Designing a minibinder against an HTH iclR-type domain-containing protein

The target is an HTH iclR-type domain-containing protein from Sphingomonadales.

Target sequence: MASGTFDTRFGKLHALHSDALTRYLVECRHACDGDLDLFLIMAIIGERTFSAPRAPDSMSHDEFVTGTVGKIAPQPINLQSIADFSGIPRETVRRKLEILIGRGWVQRGEHGYVTATDVANHDLADLTSSTVRYLAAIETMLESQTVRSEV

Starting binder sequence: SKEEAVENAENMRDGFFRLFGDFLTDEDRERLNAALEEAREEAKDSREVYAIMRKAQREVAERVVERAERSADVSGEEVAELKRLRKSFQ

Modelled complex:
Amino acid sequence: MASGTFDTRFGKLHALHSDALTRYLVECRHACDGDLDLFLIMAIIGERTFSAPRAPDSMSHDEFVTGTVGKIAPQPINLQSIADFSGIPRETVRRKLEILIGRGWVQRGEHGYVTATDVANHDLADLTSSTVRYLAAIETMLESQTVRSEV
Amino acid sequence: SKEEAVENAENMRDGFFRLFGDFLTDEDRERLNAALEEAREEAKDSREVYAIMRKAQREVAERVVERAERSADVSGEEVAELKRLRKSFQ
């Protein structure tokens, strides 16, 4: 049902989504020195550190920026898994991991596994504010689907 | 905590050393080691730990690029890579 609606209106939804997505990707790029691969690696680690199944149902953006370490159990990830998932060459991932570690955003634990730190939460606050704007745009797009069906 | 921040600062120094490698002088390494010691002894909280370390990283990255730009022994490709790394620590 929901997927059929998206297919019927694909052209319009694609255009609306593309507008929101490209604005968000520009912010992602800016947060990571103009390097989208650096952003992608950081995002993969961040998702493993603060994963959707484990994330609390209630947490404001201000609370998130303050810090999440110790509030859920992370699922650390290693270099090879990042490379396999992202498609970025292993040696490129290794070098970019050192950048993220040097900035304090990523910490290395036992056996070369990595997690994100609360420094990342603090430093990337403007970016995660952009996440909120992106989500608001999606909500508006989905609401326009509902309003139309009411007519 | 400050203690966790100091552990992360050690990782930040070590990552920085690995990134810049042989382009670092003994003086450059000492600047980062001194910053880490200052953070241990003087910082009041995690925020100050990171501020101390980031200032040192920025200063050293700038010195490395300036030195490389004037060196006959550093290729143009190496200088370009060092400039990209400096951007990450500004």

All structures and effects on binding described here come from computation rather than measurement.

1. Q: Binder N8, in helix 1, hydrogen-bonds to the backbone of target G104. What does N8→A do? A: The mutation is predicted to be harmful and is dropped. A8 has no steady contact with the target, and the missing hydrogen bond is the likely cost.

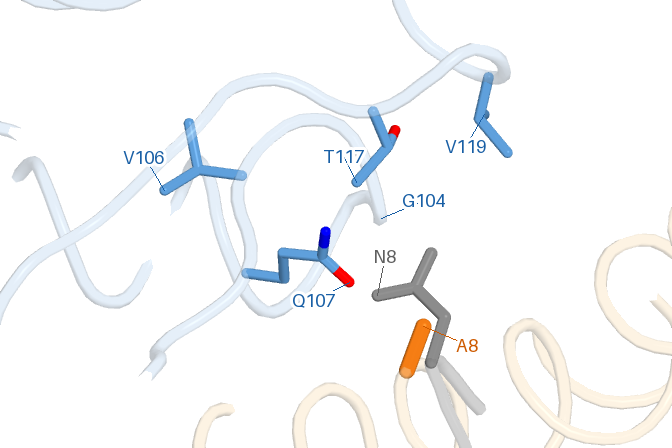
N8→A, with the old side chain gray, the new one orange, and target G104, V106, Q107, T117 and V119 blue. Here and below, any dashes link polar atoms that lie close in one sampled model; some don't hold up in repeat predictions, and the text doesn't count them.

2. Q: Binder F89, in helix 4, rests against target G102 and R103. How does F89→L fare? A: The design ranks far lower, so F89 stays. L89 reaches only G102, and binder S88 loses its hydrogen bond to target D33. The broad aromatic ring may help seat this end of the helix.

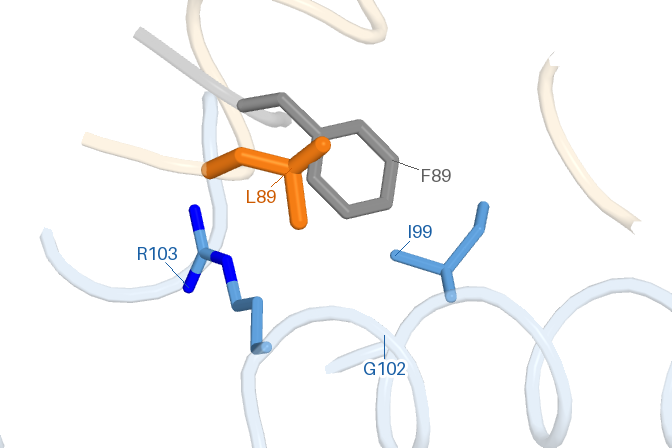
F89→L beside target I99, G102 and R103.

3. Q: Binder R54, in helix 3, hydrogen-bonds to the backbone of target R103 and forms a salt bridge with target D123. What follows from R54→M? A: It is predicted to be very harmful and is discarded. The binder can no longer be placed reliably on the target, probably because methionine offers length without arginine's charge or hydrogen-bond donors.

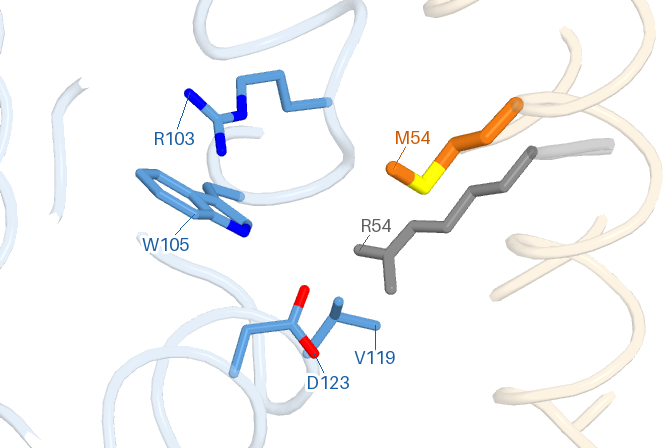
R54→M with target R103, W105, V119 and D123.

4. Q: Binder L85, in helix 4, lies against target I99. Where does L85→K rank? A: It ranks higher, giving a new best design so far. K85 makes no lasting target contact, so its contacts do not explain the gain. Lysine may simply suit a partly exposed position better than leucine.

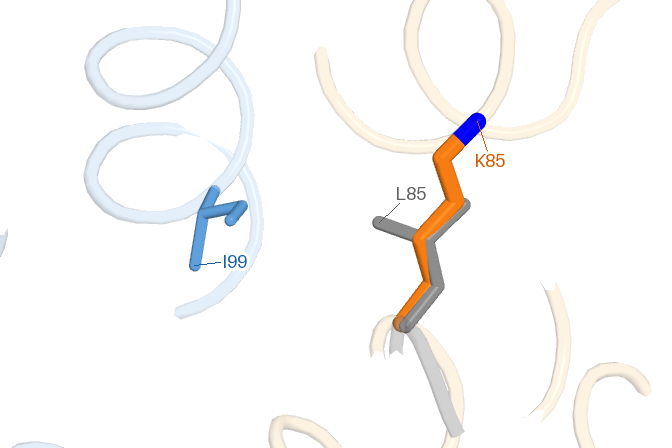
L85→K near target I99.

5. Q: Binder N8 bonds to the target G104 backbone. Binder S88 hydrogen-bonds to target D33 and now also touches target R103, bonding to it through backbone. What is the effect of N8→M + S88→Y? A: The pair ranks lower than the best design so far, and neither is kept. M8 meets target Q107 and T117. Y88 contacts target D33, D35, L38 and I99, hydrogen-bonds to D35 and retains the R103 bond. Losing the G104 and D33 bonds may outweigh the added packing, but the two effects cannot be separated.

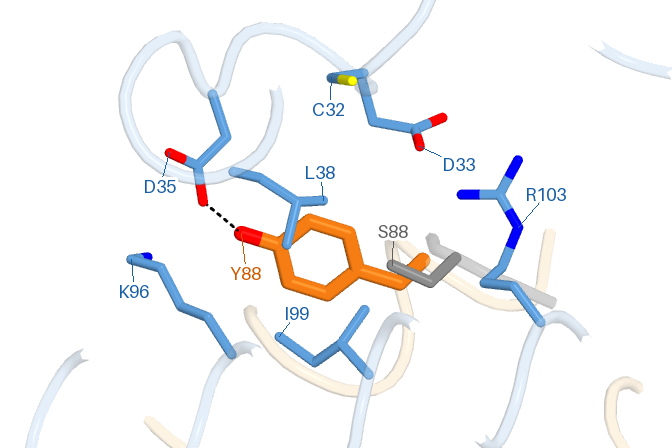
S88→Y among target residues including D33, D35, L38, I99 and R103.

6. Q: Binder R54 links the target R103 backbone and target D123. How does R54→I turn out? A: This design ranks much lower and is set aside. No dependable binding arrangement emerges. A branched hydrophobic residue, like methionine before it, cannot make the polar interactions that this site appears to need.

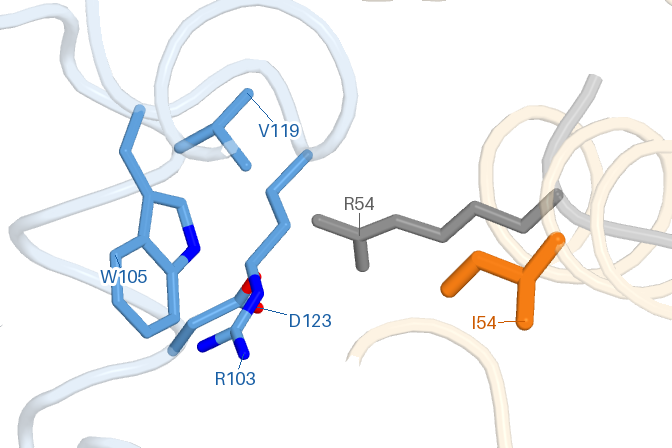
R54→I with target R103, W105, V119 and D123.

7. Q: Binder S88 engages target D33 and R103. What does S88→H do? A: The mutation is predicted to be helpful and joins K85 in the best design so far. H88 keeps both hydrogen bonds and presses against target D33 and I99. Its ring probably adds contact surface while still offering D33 a polar partner.

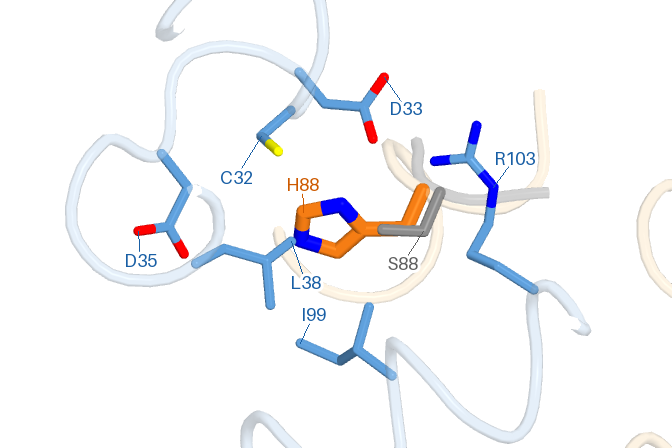
S88→H among target residues including D33, I99 and R103.

8. Q: Binder E30, in helix 2, has no steady target contact. What comes of E30→Q? A: It is predicted to be harmless, ranking about the same, and is not adopted. Q30 also stays clear of the target, which may be why removing the charge matters little.

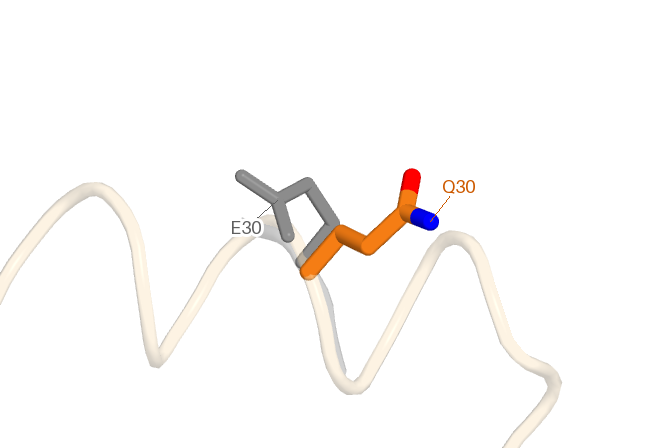
E30→Q, with no target residue near enough to draw.

9. Q: Binder N11, in helix 1, grazes target I101, while binder Q57, in helix 3, hydrogen-bonds to the target G102 backbone. How does N11→V + Q57→N fare? A: The design ranks far lower and is dropped. Its position on the target becomes uncertain. Asparagine may be too short to reach G102, although the valine could also be responsible.

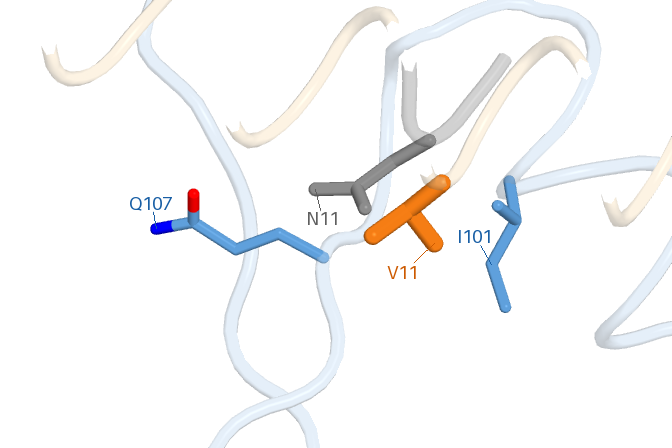
N11→V near target I101 and Q107.

10. Q: Binder M12, in helix 1, lies across target G102, R103 and G104. What happens with M12→I? A: The mutation is predicted to be very harmful, so M12 remains. I12 touches only G104, and binder N8 loses its bond to that residue. A shorter, branched side chain seems unable to span this stretch.

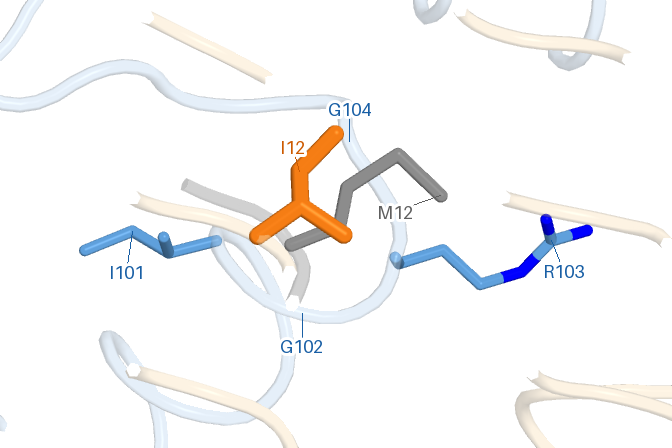
M12→I beside target I101, G102, R103 and G104.

11. Q: Binder F16, in helix 1, only brushes target G102. Where does F16→A rank? A: Far lower, and it is not kept. The modelled complex has no reliable arrangement. So slight a contact does not explain this, but the ring may support the binder's own helical packing.

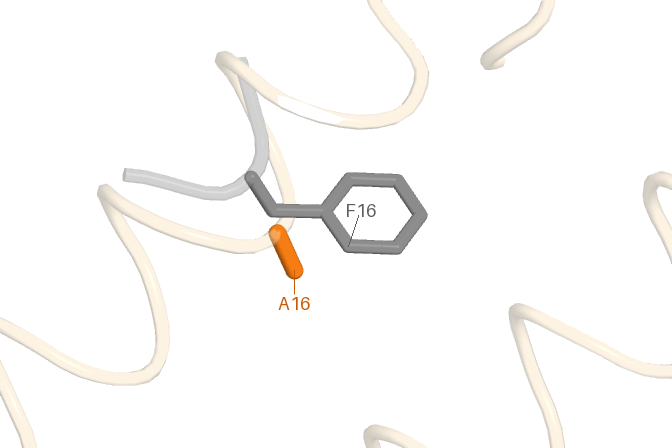
F16→A, with no target residue close enough to show.

12. Q: Binder M12 covers target G102 through G104. What does M12→A do? A: The design ranks much lower and is discarded. The binder has no clear placement, plausibly because a lone methyl group leaves empty the space that methionine fills.

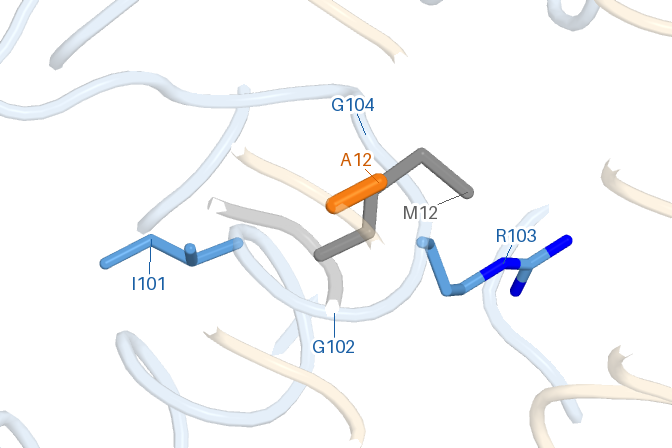
M12→A beside target I101 through G104.

13. Q: Given binder M12's contacts with target G102, R103 and G104, how does M12→Q fare? A: It is predicted to be strongly harmful and is left out. Q12 retains R103 and G104 but misses G102, and binder N8 loses its G104 bond. Binder N8, Y50 and F89 gain contacts with target V119, H122 and R103, respectively, without making up the loss. Glutamine is about as long as methionine, which suggests that nonpolar character matters too.

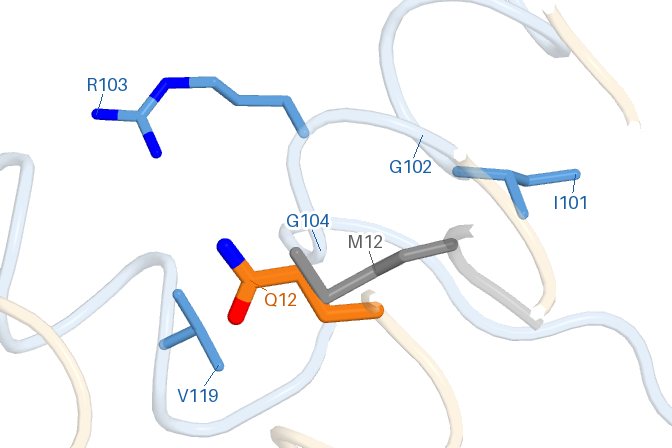
M12→Q with target I101 through G104 and V119.

14. Q: Binder Q57 hydrogen-bonds to the backbone of target G102. What is the result of Q57→I? A: The design ranks lower, so Q57 stays. I57 merely skims G102. Target R103 gains contact with binder F89 but loses its contact with binder M12 and its backbone bond with binder H88. Removing the amide probably loosens an anchor and shifts the neighboring packing.

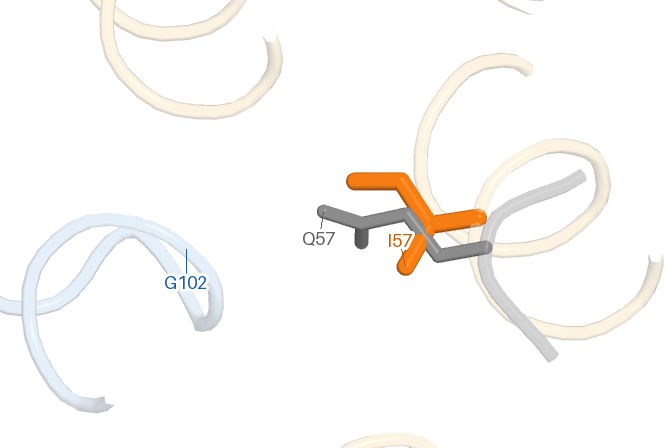
Q57→I next to target G102.

15. Q: Neither binder R31, in helix 2, nor binder K85 steadily touches the target. What does R31→Q + K85→L do? A: Together they are predicted to be very harmful and are dropped. Q31 has no steady contact, and L85 grazes target R95 and I99. Binder N8 trades its bond to target G104 for contact with target Q107, and binder M12 loses target R103. Design 4 suggests that restoring leucine contributes, though the share due to Q31 is unknown.

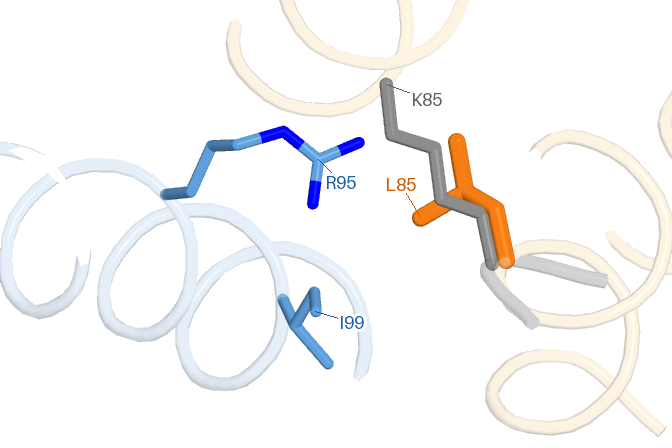
K85→L near target R95 and I99.

16. Q: Binder M12 sits against target G102 through G104. Where does M12→D rank? A: It ranks far lower than the best design so far, which stands. No trustworthy docking is predicted. Aspartate is short, and its charge is probably costly to bury against the target backbone.

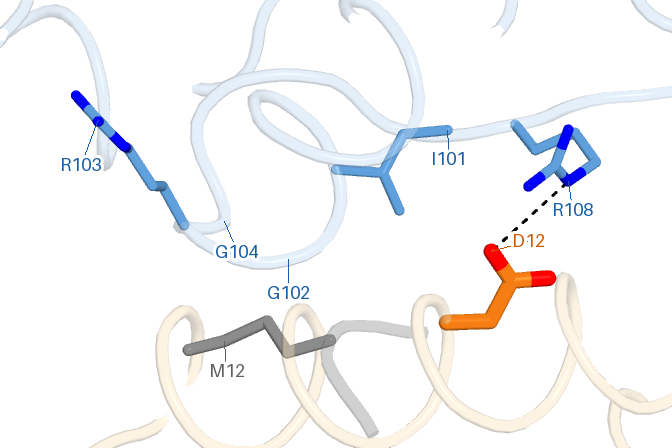
M12→D with target I101 through G104 and R108.

17. Q: Binder R18, in helix 1, touches and forms a salt bridge with target E98, close to the like-charged target R108. Binder Y50, in helix 3, contacts target V119. How does R18→E + Y50→F fare? A: The design ranks much lower and is set aside. E18 forms a salt bridge with target R94 but still touches E98, while binder L19 loses its E98 contact. F50 meets target V119 and D123. Repulsion between the two glutamates is a plausible cause, but the lost tyrosine hydroxyl may also count.

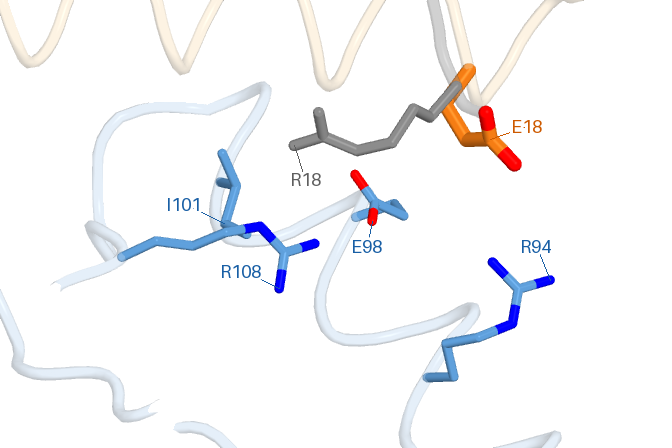
R18→E with target R94, E98, I101 and R108.

18. Q: Binder G15, in helix 1, lightly touches target E98 and I101, and binder R31 has no steady target contact. What comes of G15→A + R31→Q? A: The pair is predicted to be helpful, and both are kept. A15 fits against I101, while Q31 remains off the interface. The added methyl may fill a small gap and steady the helix, but neither mutation is tested alone.

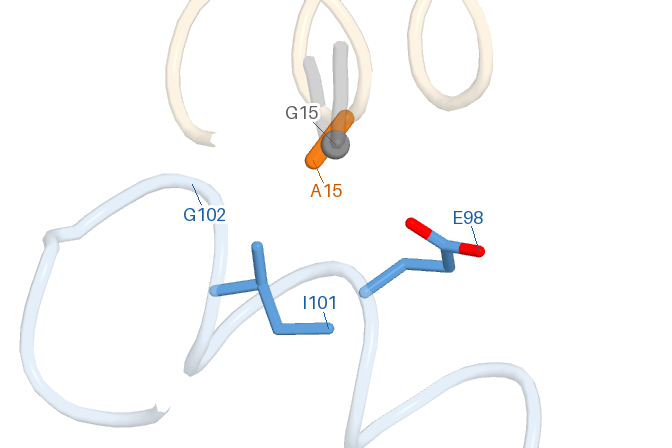
G15→A beside target E98, I101 and G102.

The best design overall is design 18, which carries G15→A + R31→Q + L85→K + S88→H. It ranks far higher than the starting binder, and its interface is predicted with confidence.

Final binder sequence: SKEEAVENAENMRDAFFRLFGDFLTDEDREQLNAALEEAREEAKDSREVYAIMRKAQREVAERVVERAERSADVSGEEVAELKRKRKHFQ

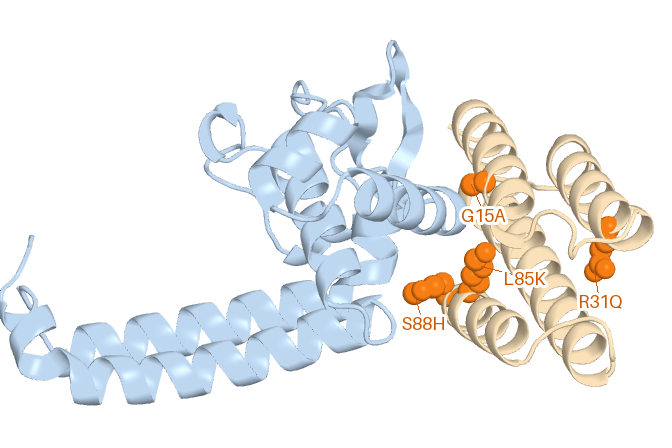
The final complex, with the target pale blue, the binder pale orange and side chains that differ from the start as orange spheres.

The predictions favor a binder that grips target G102 through G104. Binder Q57, R54 and N8 supply polar side chains that hydrogen-bond to this backbone, and R54 also pairs its positive charge with target D123. Packing there favors a long, unbranched, nonpolar methionine at binder position 12 and an aromatic ring at 89.

Around this center, the predictions favor histidine at binder position 88, against target D33 and I99, and lysine over leucine at 85. With less certainty, since the evidence comes from paired mutations, they favor alanine at 15, beside target I101, and arginine at 18, facing target E98. They argue against hydrophobic replacements for binder N8, R54 or Q57, against shorter, branched or polar residues at 12, and against shrinking binder F89 or even F16, which scarcely meets the target.